Interviewer: How does a nanobody grip a surface where lysines and arginine lie among nonpolar side chains and exposed backbone? That is the problem posed by this site on a YcfA family protein from Methylobacterium.

The target: MAPKQRSRKTRDVLSMLAKDGWFVARKGPGDHVQYKHPTKPGKVTVDGGASEIPTGTLHNIYRQAGWEW

The starting nanobody: QVQLQESGGGLVQAGGSLRLSCAASGRTSSIYFMGWFRQAPGKEREFVATIDWRDGSTYYTDSVKGRFTISRDNAKNTVYLQMNSLKPDDTAVYYCAADTEEDWDDSPGGGLAYWGQGTQVTVSS

Co-folded model of the target and the binder:
């Protein structure tokens, strides 16, 4: 059962990515950072310059990372 | 299209140092990323250190910060991993990996497009 309260703090999302094995692969436009995983498909893009992430953007990050929303 | 060759692994006492090298050959002009990964017995492959080929930014997993340094030699298409203050927990097969602009969106099955065969690092106590 997934928790209903998801953190929107950028540093928490980055910590979750690190725990799941995602690493910085390249910088995108602005403060955006693109992550890849050594064994998982796809990529994840996070605005590293924002202290909080809007809920819609957070949903996209979960989808990109393969996390249950 | 890209071949990666690691070298520099071996047996070293705790507290010692090793320098790993990874030379890229083939169609190397669009490499945007190279990095080091490791896999210890019974564990999943993990990120160690990476370098953004475009701006030179470096990134490290927390357990190696301050001890390992990734660097590159652009003229040789080679990335290095200087490993200092080695601990037994650093024992693993170390892999070099690379990705290119052409493969960024087309990495089927995920991950990075190119991997080396690995080099063993063993740190004795």
């Amino acid at each position: 059962m997934a928790p209903k309260q998801r953190s929107r703090k950028t540093r928490d999302v980055l910590s979750m990515l690190a725990k799941d094995g995602w690493f910085v692969a390249r910088k995108g436009p602005g403060d955006h950072v693109q992550y890849k995983h050594p064994t998982k498909p796809g990529k994840v893009t996070v605005d590293g310059g924002a202290s909080e992430i809007p809920t819609g953007t957070l949903h996209n990050i979960y989808r990109q990372a393969g996390w249950e929303w | 299209q890209v071949q990666l060759q690691e070298s520099g692994g071996g047996l070293v006492q705790a507290g010692g140092s090793l320098r790993l090298s990874c030379a890229a050959s083939g169609r190397t002009s669009s490499i945007y990323f190279m990095g080091w990964f490791r896999q210890a017995p019974g564990k999943e492959r993990e990120f160690v250190a990476t370098i953004d080929w475009r701006d030179g930014s470096t990134y490290y997993t927390d357990s190696v910060k301050g001890r390992f340094t990734i660097s590159r030699d652009n003229a040789k298409n080679t990335v290095y991993l200087q490993m200092n203050s080695l601990k037994p927990d650093d024992t693993a097969v170390y892999y070099c990996a690379a990705d290119t602009e052409e493969d960024w969106d087309d990495s089927p099955g995920g991950g990075l497009a190119y991997w080396g065969q690995g080099t063993q690092v063993t740190v004795s106590s």

Designer: It has to accommodate charge and shape together. All structures and outcomes here are model predictions, not experimental findings. Numbering is sequential along each chain, not by an antibody scheme.

Interviewer: What comes of the binder changes Tyr32→Val/Phe33→Ile/Pro108→Tyr?

Designer: They are predicted to improve binding, and this design becomes the baseline. In CDR1, Val32 still rests against target Arg26, while the smaller Ile33 keeps target Phe23 but loses Ala25. In CDR3, Tyr108 only grazes target Pro41. Binder Asp52 replaces Glu101 as the partner of target Arg26. No single change can be credited.

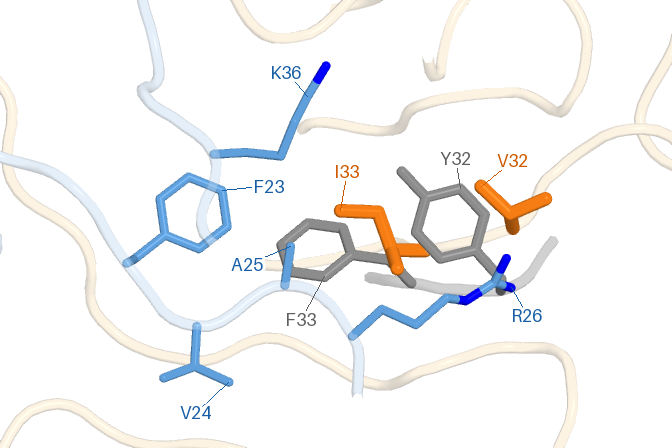
Phe33→Ile and Tyr32→Val near target Phe23, Ala25 and Arg26, with old side chains gray, new ones orange and target residues blue. Here and below, any dashes link polar atoms that lie close in one sampled model; only those that persist from model to model count as bonds in the text.

Interviewer: And Arg54→Gln/Tyr59→Val/Gly111→Gln?

Designer: That design is predicted to bind far worse. In the baseline, Arg54 and Tyr59 of CDR2 both touch target Lys27, and Gly111 of CDR3 pairs its backbone with target Lys40. No reliable pose emerges afterward, so the cause is unclear.

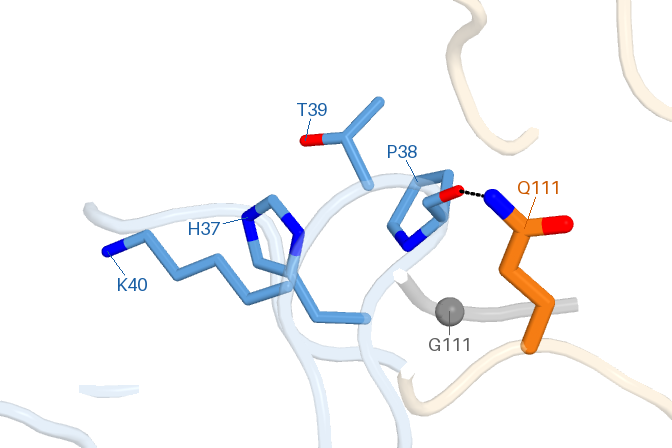
Gly111→Gln beside target His37 through Lys40.

Interviewer: What about Tyr59→Trp/Asp99→Tyr/Tyr108→Phe?

Designer: It greatly underperforms in silico. Trp59 covers more of the target strand, but Tyr99 in CDR3 trades a salt bridge with target Lys36 for packing and a hydrogen bond, while Phe108 remains peripheral. Binder Trp104 and Gly111 lose their earlier backbone bonds. Added aromatic contact apparently cannot repay those losses.

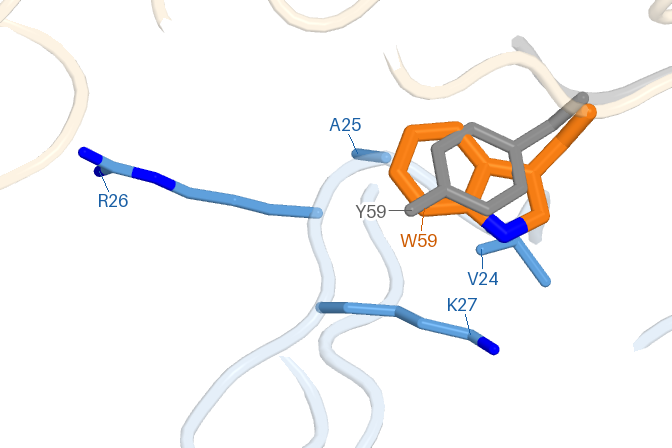
Tyr59→Trp beside target Val24 through Lys27.

Interviewer: How does Tyr108→Ile/Gly111→Asp fare?

Designer: It is predicted to destabilize the complex severely. Ile108 makes little contact, and the backbone bond at 111 moves from target Lys40 to Lys36. The pose shifts, and binder Trp104 leaves target Ala25. Perhaps the loop needs glycine's small size or flexibility.

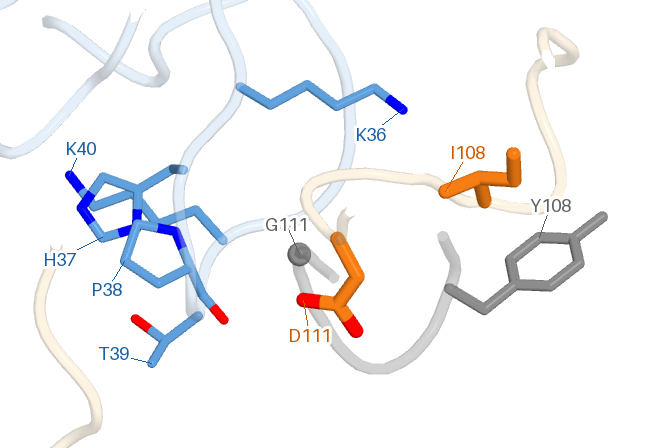
Gly111→Asp and Tyr108→Ile with target Lys36 through Lys40.

Interviewer: And Val32→Phe/Arg54→Leu?

Designer: This pair is predicted to bind better and joins the baseline. Phe32 keeps the contact with target Arg26. Leu54 has no lasting contact, but removing a positive charge beside that arginine plausibly relieves repulsion. The pose shifts: framework Glu44 and Arg45 reach target Thr39 and Pro38, and binder Asp55 pairs with target Lys27, while binder Asp52 and Asp99 lose their salt bridges.

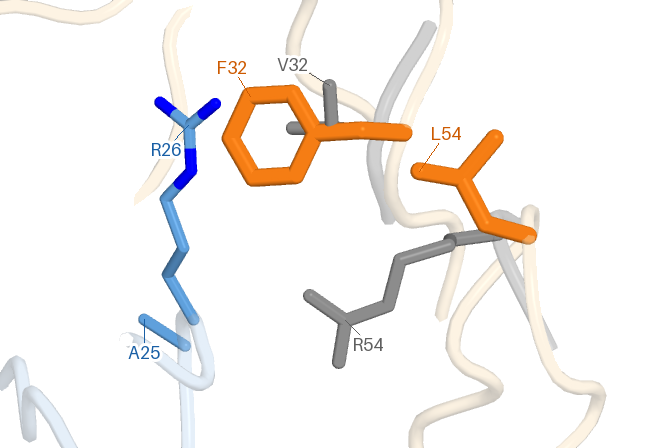
Val32→Phe and Arg54→Leu near target Ala25 and Arg26, with the old binder laid onto the new pose.

Interviewer: What does Thr50→Lys/Ser57→Ile/Gly111→Leu do?

Designer: It is predicted to impair binding greatly, leaving no dependable pose. In CDR2, Thr50 normally touches target Phe23 and Ser57 hydrogen-bonds to target Lys27, while Gly111 bonds to target Lys36 and His37. Charge beside the ring, a lost hydroxyl or added bulk could each be responsible.

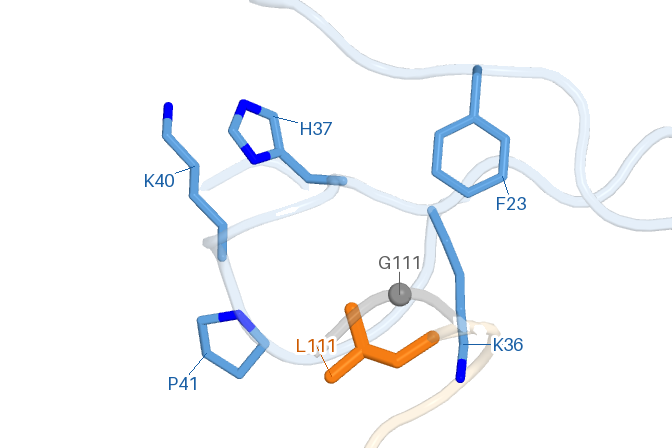
Gly111→Leu laid onto the earlier pose, near target Phe23, Lys36 and His37.

Interviewer: What about Trp104→Leu/Gly110→Asp?

Designer: The design is predicted to bind much worse. Trp104 in CDR3 spans target Ala25, Arg26 and Lys36, whereas leucine reaches only the arginine. Asp110 loses even glycine's light contacts. A broad ring probably suits the long hydrocarbon stems of these basic residues.

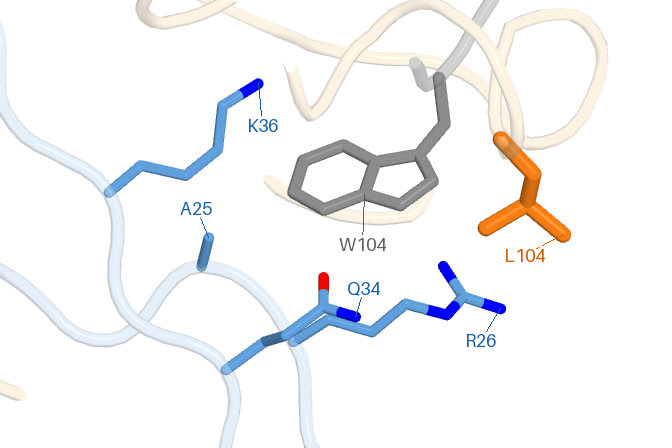
Trp104→Leu among target Ala25, Arg26, Gln34 and Lys36.

Interviewer: And Ser57→Met/Leu112→Ile?

Designer: In silico, it underperforms by a wide margin. Ile112 in CDR3 keeps target Phe23 and adds Pro38, but Met57 loses the hydrogen bond to target Lys27. The pose shifts and binder Glu44, Arg45 and Asp55 lose their partners, which may outweigh the gains.

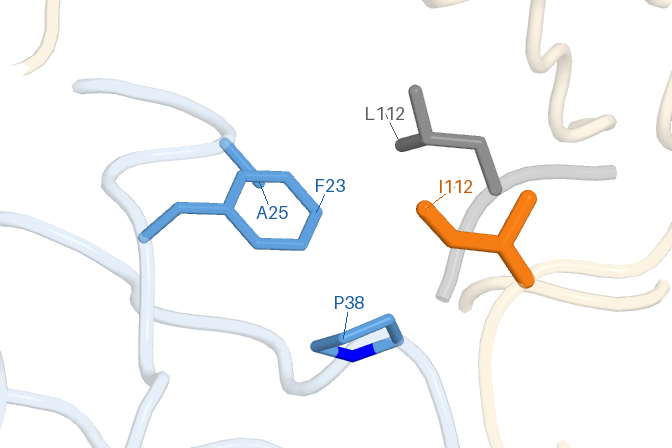
Leu112→Ile near target Phe23, Ala25 and Pro38.

Interviewer: How about Thr50→Lys/Gly109→Asp?

Designer: These changes are predicted to destabilize the complex sharply, and no trustworthy pose results. Gly109 only brushes the target loop in the baseline, whereas Thr50 sits against target Phe23. A long, charged lysine there is a plausible culprit, though it is not isolated.

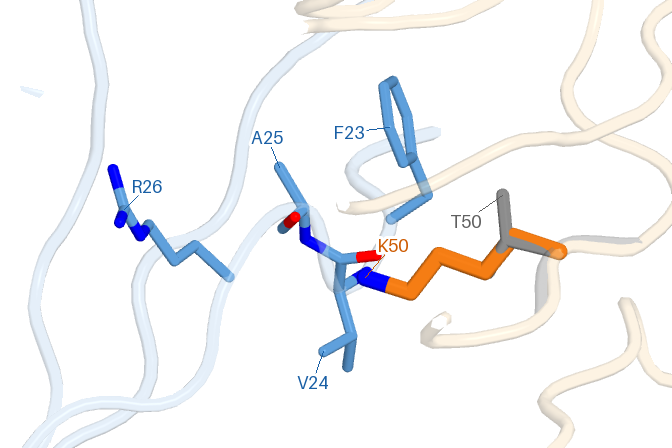
Thr50→Lys laid onto the earlier pose, beside target Phe23 through Arg26.

Interviewer: What happens with Ile33→Met/Tyr59→Leu?

Designer: It is predicted to bind far worse, again without a credible pose. Baseline Ile33 contacts target Ala25, and Tyr59 lies on target Val24 while hydrogen-bonding to Lys27. Both replacements are hydrophobic, suggesting that shape or the tyrosine hydroxyl matters too.

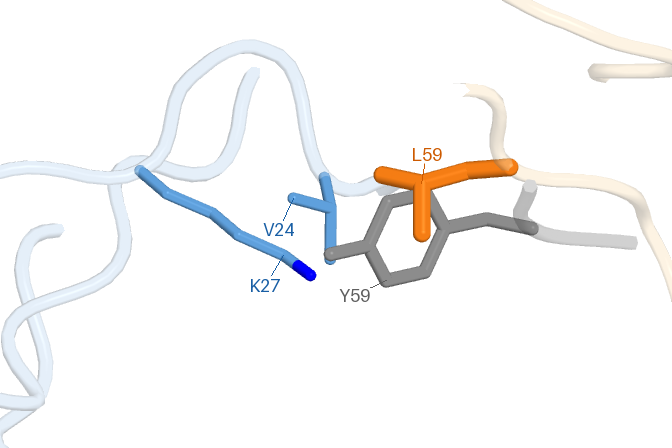
Tyr59→Leu beside target Val24 and Lys27.

Interviewer: And Asp106→Ala/Gly109→Asp?

Designer: Predicted binding is essentially unchanged, so the baseline stays. Ala106 gives up a salt bridge with target Lys43, though binder Trp104 now leans on that lysine. Asp109 finds no steady partner. Its tolerance here strengthens the suspicion against Thr50→Lys.

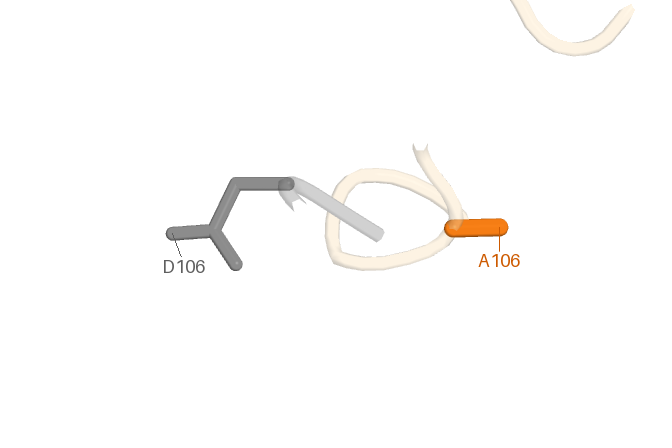
Asp106→Ala, with the old binder laid onto the new pose and no target residue close enough to draw.

Interviewer: What of Tyr108→Asp/Gly110→Pro?

Designer: Together they are predicted to stabilize the complex, and both enter the baseline. Where Tyr108 has no lasting contact, Asp108 forms a salt bridge with target Lys43 and a backbone bond with Gly42. Pro110 turns glancing contact into packing along target Thr39, Lys40 and Pro41, and may stiffen CDR3. Binder Trp104 also gains hydrogen bonds to target Gln34 and Lys43.

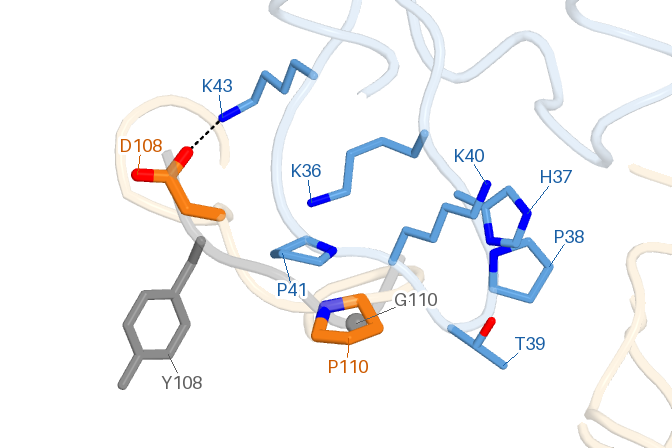
Gly110→Pro and Tyr108→Asp with target Lys36 through Pro41 and Lys43.

Interviewer: And Phe32→Met/Asp108→Glu?

Designer: That design is predicted to bind worse. Met32 keeps target Arg26 and adds a backbone hydrogen bond, but Glu108 loses the bonds to target Gly42 and Lys43. Its charge is the same, so its extra length may be the trouble.

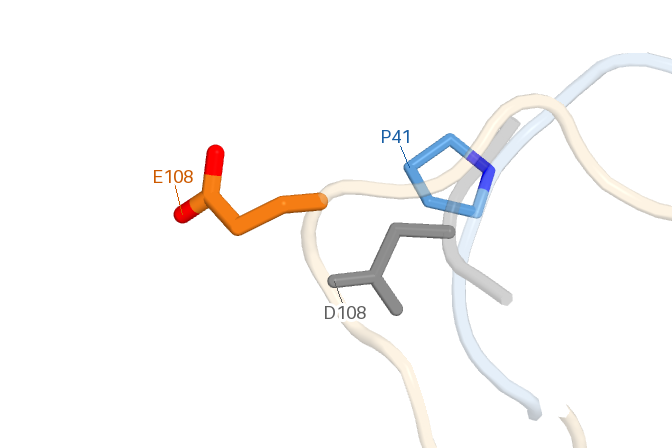
Asp108→Glu near target Pro41, with the old binder laid onto the new pose.

Interviewer: How does Thr50→Trp/Trp104→Asp compare?

Designer: It is predicted to impair binding drastically, with no reliable pose. It puts bulk beside target Phe23 and removes the ring spanning target Ala25, Arg26, Gln34, Lys36 and Lys43. Either could be costly, even though aspartate complements the site's charge.

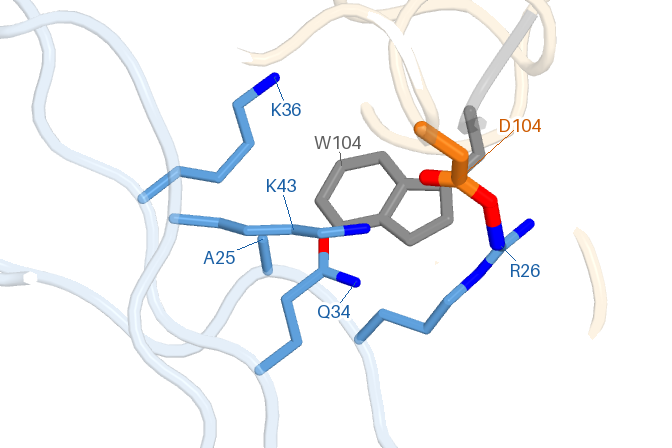
Trp104→Asp among target Ala25, Arg26, Gln34, Lys36 and Lys43.

Interviewer: What about Ser107→Asp/Asp108→Ser?

Designer: It performs about equally in silico and is not carried forward. Ser108 keeps the backbone bond to target Gly42 but loses the salt bridge with Lys43, while Asp107 gains one with target Lys36. One charge pair may compensate for the other.

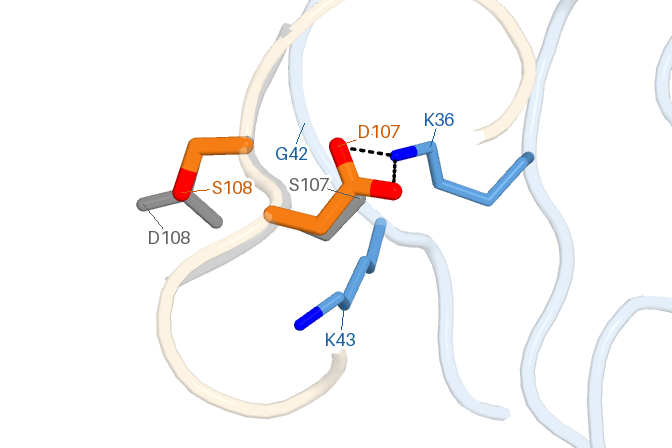
Asp108→Ser and Ser107→Asp near target Lys36, Gly42 and Lys43.

Interviewer: And Asp108→Trp/Gly111→His?

Designer: The pair is predicted to destabilize the complex greatly. Trp108 loses target Gly42 and Lys43. His111 keeps target Lys36 and touches Pro38, but loses the backbone bond to His37. Binder Trp104 also lets go of target Lys43, suggesting that bulky rings unseat the loop.

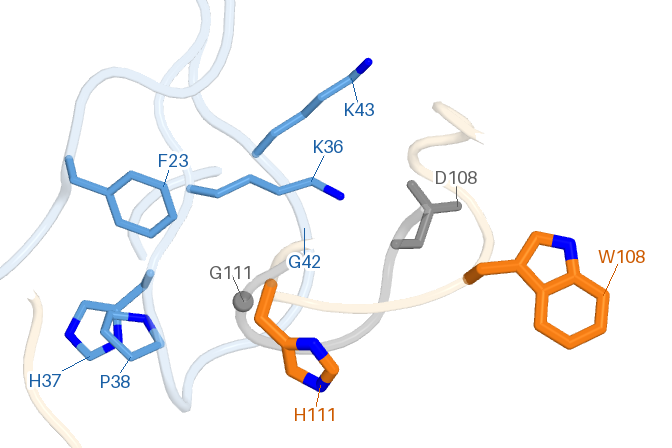
Gly111→His and Asp108→Trp near target Lys36, His37, Pro38, Gly42 and Lys43.

Interviewer: What does Asp108→Val/Pro110→Gln give?

Designer: It underperforms heavily in silico. Val108 holds neither target Gly42 nor Lys43, and Gln110 merely skims the stretch that proline covers. Binder Glu44, Arg45 and Asp55 lose contacts too, so the disturbance appears to spread beyond CDR3.

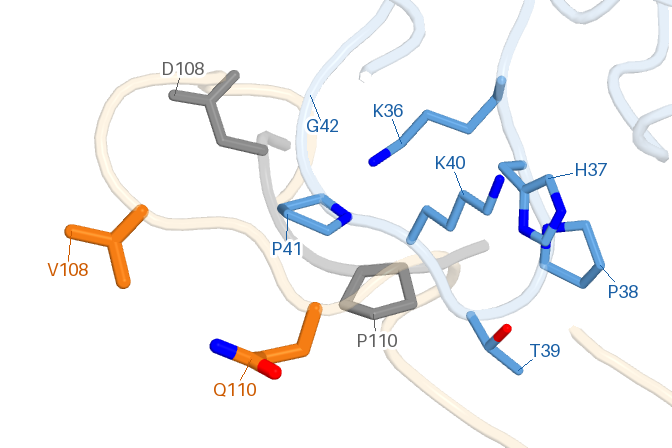
Pro110→Gln and Asp108→Val along target Lys36 through Gly42.

Interviewer: Which design comes out best overall?

Designer: The one carrying Tyr32→Phe/Phe33→Ile/Arg54→Leu/Pro108→Asp/Gly110→Pro. It is predicted to bind far better than the start, with a confidently modelled interface.

Its sequence: QVQLQESGGGLVQAGGSLRLSCAASGRTSSIFIMGWFRQAPGKEREFVATIDWLDGSTYYTDSVKGRFTISRDNAKNTVYLQMNSLKPDDTAVYYCAADTEEDWDDSDGPGLAYWGQGTQVTVSS

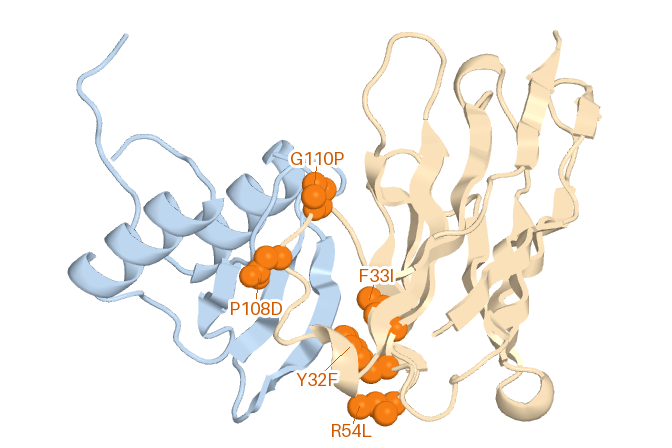
The whole final complex, target pale blue and binder pale orange, with side chains that differ from the start as orange spheres.

Interviewer: So what does this target want from a binder?

Designer: The changes come in groups, so individual preferences are inferences. The predictions favor a CDR3 fitted closely to target Lys36 through Lys43: broad Trp104, a short polar residue at 108, an aspartate at 107 or 108, Pro110 and Gly111.

Along the target strand, they favor binder Phe37, Phe47, Thr50 and Leu112 around target Phe23, with binder Tyr59, Ile33 and Phe32 covering target Val24, Ala25 and Arg26. Binder Asp55 and Ser57 meet target Lys27, and binder Glu101 pairs with target Arg26.

They disfavor positive charge at binder position 54, large side chains at 50, 108 or 111, and giving up Trp104. Negative charge seems useful only where the geometry lets it reach a partner.